User: The target is a STAS domain-containing protein from a Leptospiraceae bacterium, with this sequence: MSEIQNMEVKFEDGDSGRVISLTGALVIHQASRVHAQLLSALEHVGPCQVDLHAVTEIDTAGVQILIALLHEAKLRSQAITLTRFHPSILPALELFELTRYLGAVA

The starting design is an 81-residue minibinder: SAKEEIERKKRVIKIFLEEIKEEKDLEFKKEFTEIFIDAIEKLIKKMKSRKDLSKEAKEALKEVEELLKEVEELYKELLAQ

This is the structural model for those sequences.
């Protein structure tokens, strides 16, 4: 219950670039705040990884946020990958062809 | 399997269609519905290009095509508002 209402965005910088970790439900009630936080994370110079393993639910707004983030990174010529994902959101990621950004897919 | 892939994506399509119907923000509905139609059309095109689909996979794909028509009708209604 509370996890659906509490999407958290965390940034960790290391030798391989920035890791952006999302936790919770990526859904409409969180959309504007999460979108702004993700765009802020792209201000980091260097590769970014978006870790989705703790994202257990995604709705239409969540998909649109991911599409917008990946598009913005492309406009900035910034390397970005989606790493690790929870099985529950994989079919949505596959439908919208977002799995092509998975860093471990090969 | 191709059938399992189609069934998983069909389930997402059904859920997202209901979410769009319940959404109150008309601009969001229009924008997402366009993205949604494009995704479904690409799925159908990808699956129809395969020559090894089982009967069950073809039946599931027909259901996806029917869902696409529902999403397209929704889009027309949204544009009329």
């Amino acid at each position: 219950m509370s996890e659906i209402q509490n999407m958290e965005v965390k940034f960790e910088d290391g030798d391989s670039g920035r890791v952006i970790s999302l936790t919770g439900a990526l859904v409409i009630h969180q959309a504007s705040r999460v979108h702004a936080q993700l765009l802020s994370a792209l201000e980091h110079v260097g590769p970014c990884q978006v870790d989705l393993h703790a994202v257990t639910e995604i709705d239409t707004a969540g998909v649109q946020i991911l599409i917008a983030l990946l598009h913005e990174a492309k406009l900035r010529s910034q390397a970005i990958t989606l790493t690790r994902f929870h099985p529950s959101i994989l079919p949505a990621l596959e439908l919208f062809e977002l799995t092509r950004y998975l860093g471990a897919v090969a | 399997s191709a059938k399992e892939e189609i069934e998983r994506k069909k389930r997402v399509i059904k859920i997202f269609l209901e979410e769009i119907k319940e959404e109150k923000d008309l601009e969001f509905k229009k924008e997402f519905t366009e993205i949604f139609i494009d995704a479904i059309e690409k799925l159908i095109k990808k699956m129809k290009s395969r020559k090894d689909l089982s009967k069950e996979a073809k039946e599931a794909l027909k259901e996806v095509e029917e869902l696409l028509k529902e999403v397209e009708e929704l889009y027309k209604e949204l544009l009329a508002q």

How does it sit?

Advisor: Two binder helices lie against the target. On the first, Val12 and Phe16 cover a patch including target Val63, Pro91, Ala92, Leu95 and Phe96, with charged residues alongside. On the second, Phe28 and Phe32 meet target Thr60, while Phe32, Ile35, Phe36 and Ala39 surround target Phe96. All structures and outcomes here come from computation, not measurement.

User: The first trial puts valine in place of binder Ala39, which touches target Leu95 and Phe96. What happens?

Advisor: It ranks far worse, and no reliable pose emerges. There is probably too little room for a branched side chain.

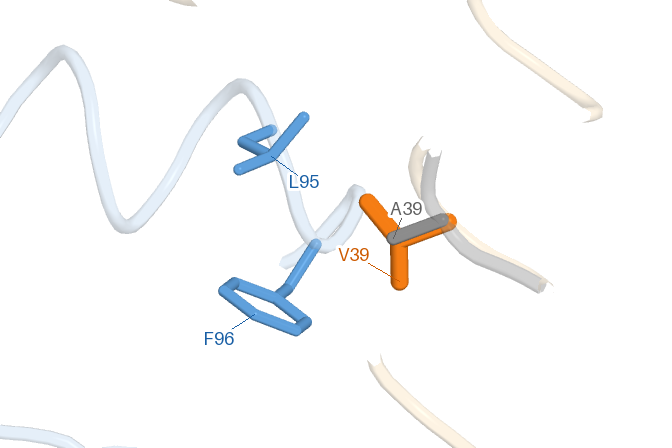
Valine in place of Ala39, laid onto the earlier pose near target Leu95 and Phe96, with the old side chain gray, the new one orange and target residues blue. In every panel, a dashed line is a polar contact in that particular model; the text goes by what most predictions agree on, which may be fewer bonds.

User: And tryptophan in place of Phe36, another neighbor of target Phe96?

Advisor: The predicted effect is negative. The binder sits differently, with Trp36 against target Phe85 and Pro87, suggesting that the larger ring fits the original site poorly.

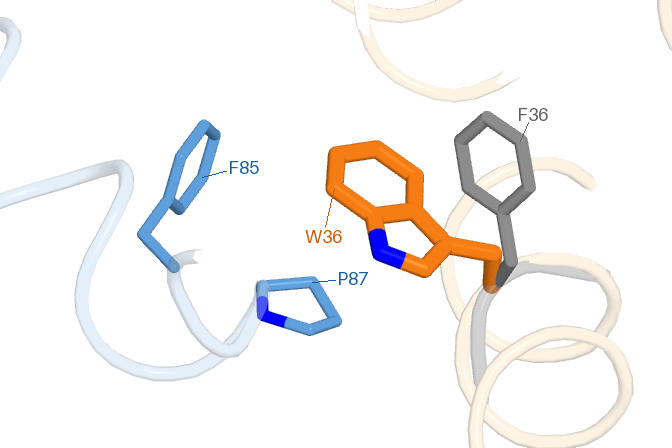
Tryptophan in place of Phe36 near target Phe85 and Pro87, with the old binder laid onto the new pose.

User: Phe16 rests on target Asp59, Thr60, Val63 and Phe96. What does lysine do there?

Advisor: That variant is expected to be a much weaker binder, with no dependable pose. It likely loses the ring's packing and puts a charge against largely nonpolar surface.

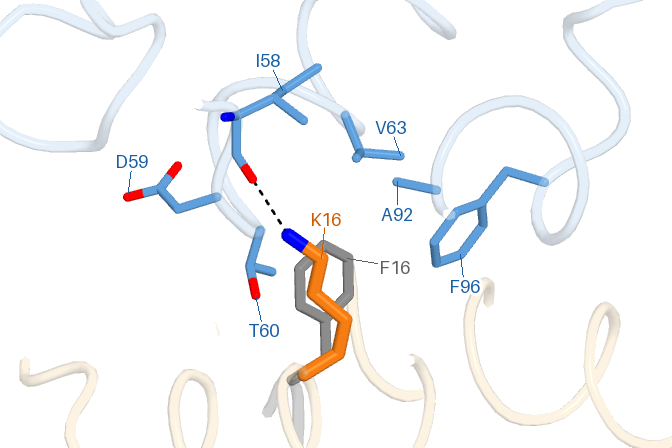
Lysine in place of Phe16, with target Asp59, Thr60, Val63 and Phe96.

User: What about lysine in place of Ile35, which touches target Phe96?

Advisor: It comes out ahead in the prediction and becomes the template, the design later mutations build on. Lys35 lies against target Ile67, perhaps packing with its carbon chain while its charge stays in water. The salt bridge to target Glu94 passes from binder Arg8 to Lys9, Phe16 gains target Ala92, and Lys9 and Val12 leave target Leu95, so the benefit may not be local.

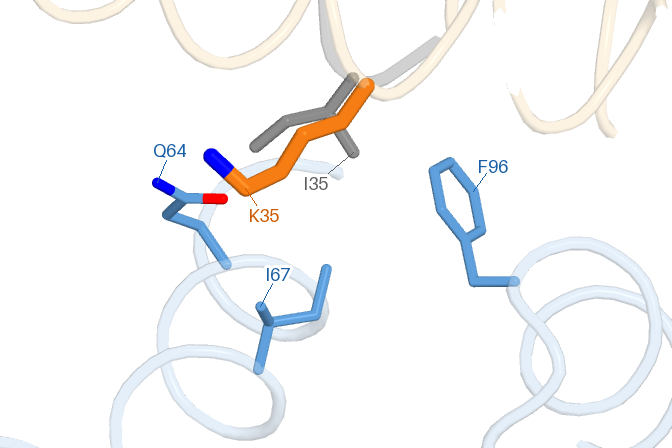
Lysine in place of Ile35, with target Gln64, Ile67 and Phe96.

User: Phe32 contacts target Thr60, Val63 and Phe96. How does glutamine fare there?

Advisor: The modelled interaction gets much weaker, and the binder's placement is uncertain. A polar amide is probably a poor substitute for this nonpolar ring.

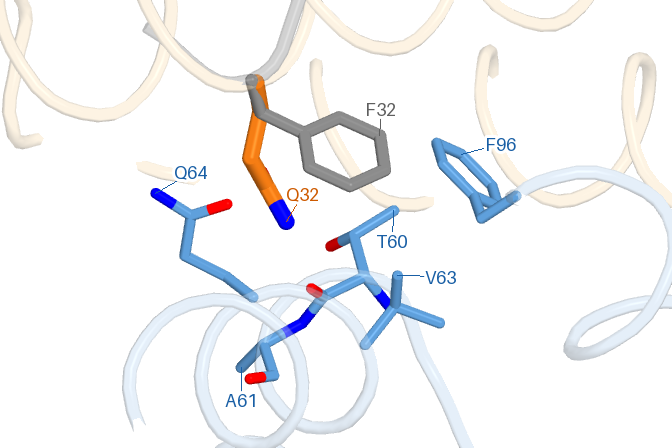
Glutamine in place of Phe32, laid onto the earlier pose near target Thr60, Val63 and Phe96.

User: And histidine in place of that same Phe32?

Advisor: It also ranks far worse, without a reliable pose. A ring alone seems insufficient when it is smaller and more polar.

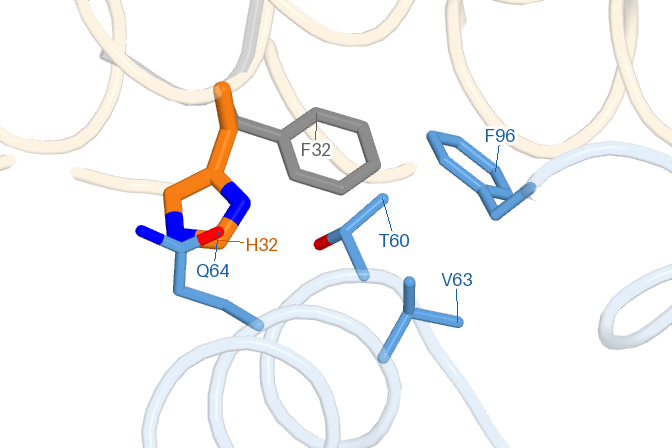
Histidine in place of Phe32, laid onto the earlier pose near target Thr60, Val63 and Phe96.

User: Next come aspartate in place of Arg8, arginine in place of Ile15 and asparagine in place of Asp52. Only Arg8 has a steady contact, with target Pro91. What results?

Advisor: The predicted effect is positive, making this the template. Asp8 still touches target Pro91, Arg15 hydrogen-bonds to the backbone of target Ile58, and Asn52 makes no steady contact. Binder Lys9 gains target Pro91 and Glu19 adds a hydrogen bond to target Thr60, while Phe16 loses target Ala92. The new hydrogen bonds may help, but no single mutation can be credited.

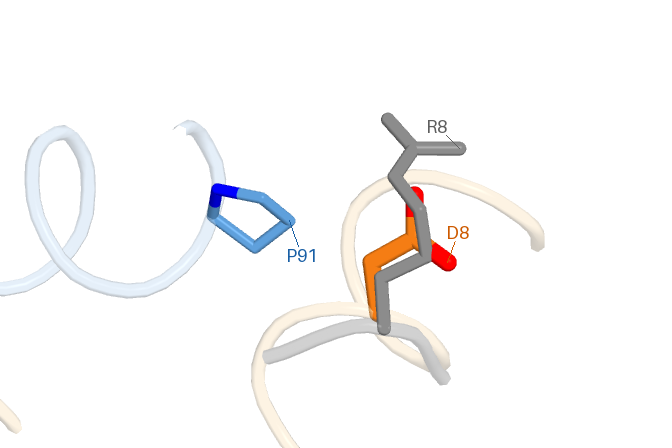
Aspartate in place of Arg8, beside target Pro91.

User: Lys9 now touches target Pro91 and pairs with target Glu94. What about phenylalanine there?

Advisor: It falls far behind in the prediction, with no trustworthy pose. The ring cannot form that salt bridge, which may explain the drop.

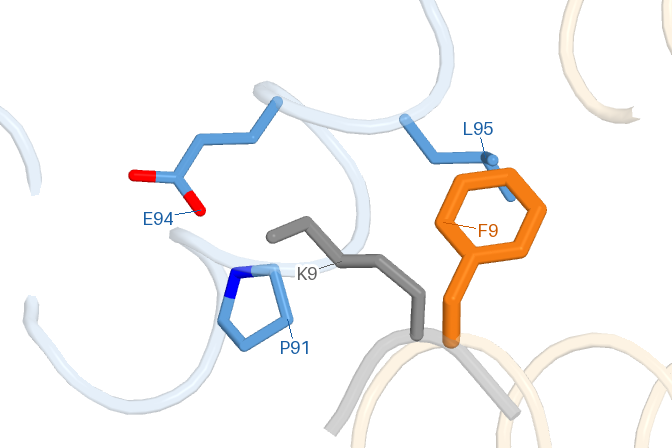
Phenylalanine in place of Lys9, laid onto the earlier pose near target Pro91, Glu94 and Leu95.

User: Suppose alanine goes in place of Lys9, isoleucine in place of Val12 and arginine in place of Lys42. The lysines pair with target Glu94 and Glu97 respectively, and Val12 touches target Pro91 and Ala92.

Advisor: A much weaker binder is expected, and no convincing pose appears. Losing the Lys9 salt bridge is a plausible cause, though this trial cannot separate the mutations.

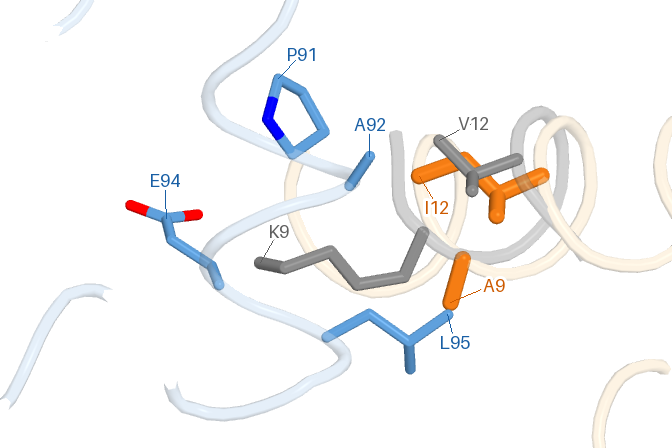
Isoleucine in place of Val12 and alanine in place of Lys9, laid onto the earlier pose near target Pro91, Ala92 and Glu94.

User: How about serine in place of Phe16, phenylalanine in place of Ile20 and tyrosine in place of Glu31? Phe16 covers its patch around target Val63, Ile20 grazes target Thr60, and Glu31 hydrogen-bonds to target Gln64.

Advisor: The combination ranks far worse. The pose shifts: Ser16 touches target Thr60 and hydrogen-bonds to its backbone, Phe20 meets target Ile28 and Ala61, and Tyr31 only brushes target Gln64. The Lys9 salt bridge and Arg15 hydrogen bond disappear. The new contacts probably cannot make up for these and the missing Phe16 ring.

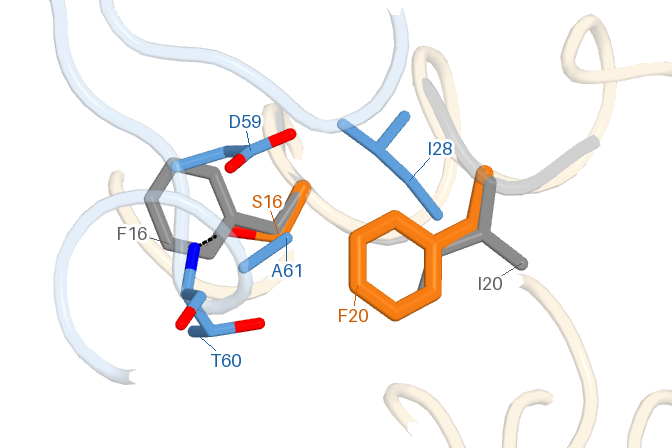
Serine in place of Phe16 and phenylalanine in place of Ile20 near target Ile28, Thr60 and Ala61, with the old binder laid onto the new pose.

User: Glu23, in a binder loop, has no steady target contact. What does asparagine do there?

Advisor: The modelled interaction gets stronger, and this becomes the template. Asn23 only grazes target Ile28, so the contacts don't explain the gain.

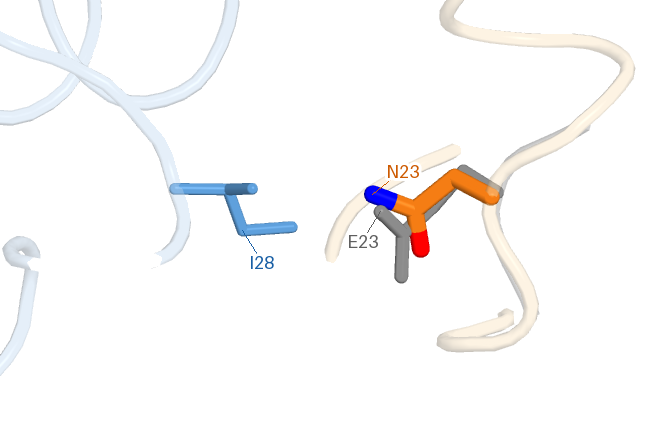
Asparagine in place of Glu23, near target Ile28.

User: And glutamine in place of Phe16, the ring on target Asp59, Thr60, Val63 and Phe96?

Advisor: That comes out behind in the prediction. Gln16 keeps only target Thr60 and Phe96, while binder Arg15 and Glu19 each lose a hydrogen bond. The ring may both fill the patch and steady its neighbors.

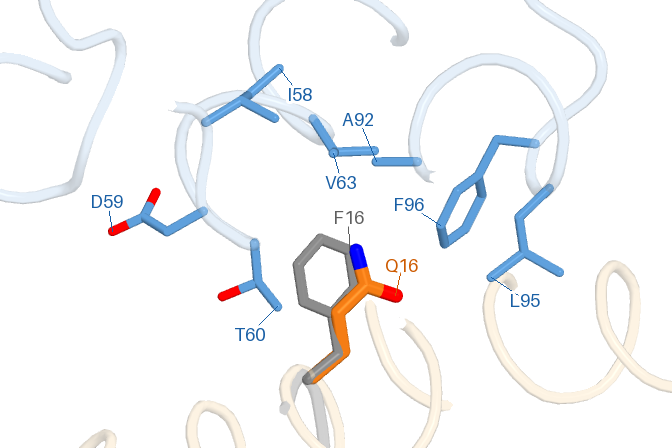
Glutamine in place of Phe16, with target Asp59, Thr60, Val63 and Phe96.

User: Now take glutamate in place of Phe28, aspartate in place of Glu31 and tryptophan in place of Phe32. Phe28 covers target Thr60, Ala61 and Gln64, Glu31 brushes target Gln64, and Phe32 contacts target Thr60, Val63 and Phe96.

Advisor: The predicted effect is negative. Glu28 has no steady contact, Asp31 still brushes target Gln64, and Trp32 keeps the old contacts and adds Gln64. Binder Lys35 leaves target Ile67, Leu43 leaves target Leu95, and binder Glu5 and Asp38 approach target Glu94 and Glu97. Lost packing and charge repulsion could both contribute.

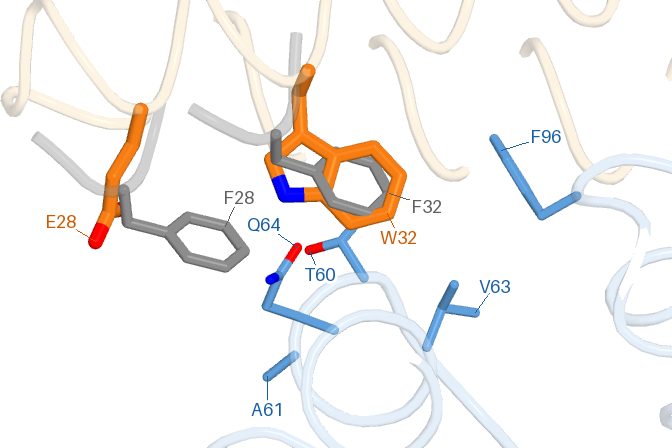
Tryptophan in place of Phe32 and glutamate in place of Phe28, with target Thr60, Ala61, Val63, Gln64 and Phe96.

User: What about isoleucine in place of Phe16, glycine in place of Phe32 and glutamate in place of Ala39, all of which touch target Phe96?

Advisor: This ranks far worse and yields no reliable pose. Removing both rings and adding a charge likely disrupts the nonpolar core, though each mutation's share is unknown.

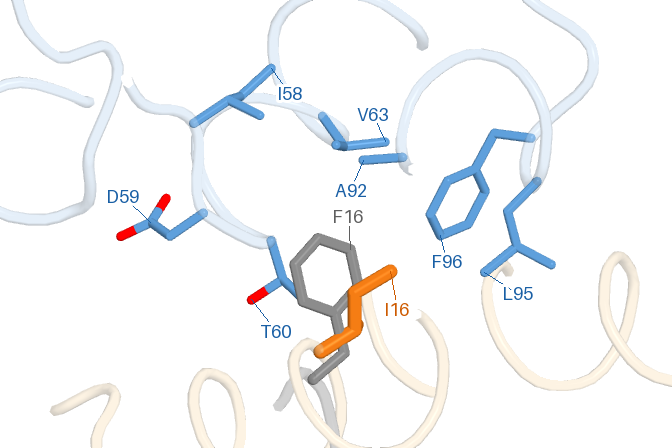
Isoleucine in place of Phe16, with target Thr60, Val63 and Phe96.

User: And just isoleucine in place of Val12, against target Pro91 and Ala92?

Advisor: The prediction is essentially unchanged, and the template stays. Ile12 touches the same residues, so the extra carbon seems tolerated. That points toward the lysine mutations as the trouble in the earlier trial containing Ile12.

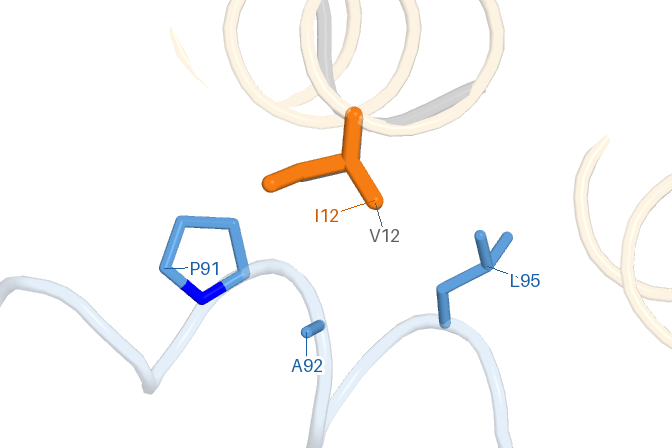
Isoleucine in place of Val12, with target Pro91, Ala92 and Leu95.

User: Consider threonine in place of Val12, asparagine in place of Glu19 and leucine in place of Asn23. Val12 touches target Pro91 and Ala92, Glu19 hydrogen-bonds to target Thr60 beside Asp59, and Asn23 grazes target Ile28.

Advisor: The modelled interaction gets much weaker. Thr12 only brushes target Glu94, Asn19 meets target Pro91, and Leu23 meets target Ser88. Binder Phe28, Lys35 and Phe36 lose target Ala61, Ile67 and Phe96 respectively. Losing the Thr60 hydrogen bonds and the valine's packing may let the binder slide.

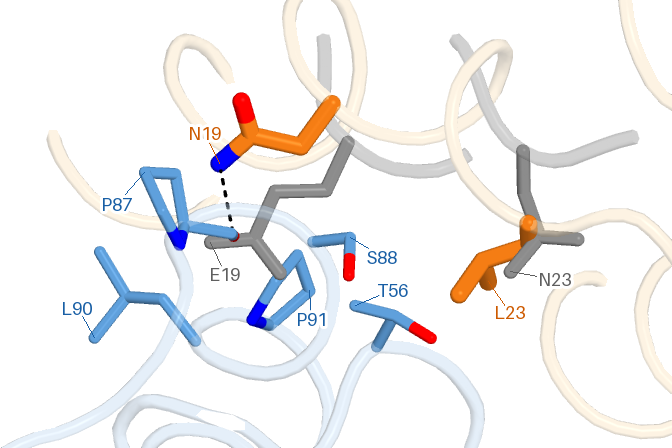
Asparagine in place of Glu19 and leucine in place of Asn23 near target Ser88 and Pro91, with the old binder laid onto the new pose.

User: Which design is best overall?

Advisor: The template carrying Asp8, Arg15, Asn23, Lys35 and Asn52 ranks far better than the start, with a confidently predicted interface: SAKEEIEDKKRVIKRFLEEIKENKDLEFKKEFTEKFIDAIEKLIKKMKSRKNLSKEAKEALKEVEELLKEVEELYKELLAQ

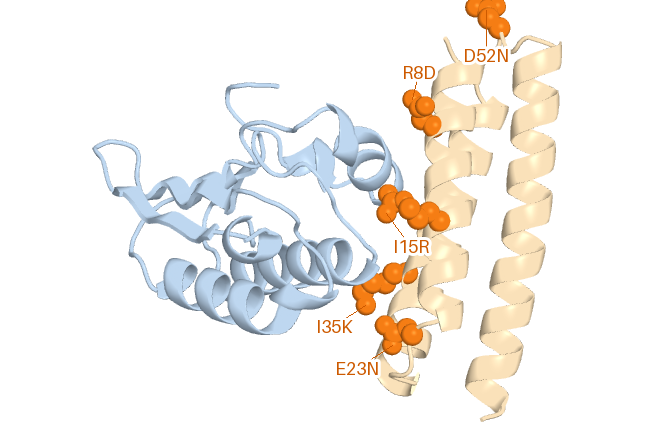
The final complex, with the target pale blue, the binder pale orange and side chains that differ from the start as orange spheres.

User: What does this target want from a binder?

Advisor: The predictions favor a nonpolar core over target Thr60, Val63, Leu95 and Phe96, built from phenylalanines at binder positions 16, 32 and 36 and a small alanine at 39. Phe28 extends the packing, though it is never mutated alone. Either valine or isoleucine suits position 12, against target Pro91 and Ala92.

Around that core, they favor long, charged side chains: Lys9 pairing with target Glu94, and Lys35 lying along target Ile67. The best design also has Arg15 bonding to the target's Ile58 backbone, Glu19 to target Thr60 and Lys42 to target Glu97, though their separate contributions are untested. Asparagine is preferred over glutamate at binder position 23, for unclear reasons.

The changes to avoid, by these predictions, are polar or charged residues at binder positions 16 and 32, extra bulk at 36 and 39, and loss of the lysine at 9.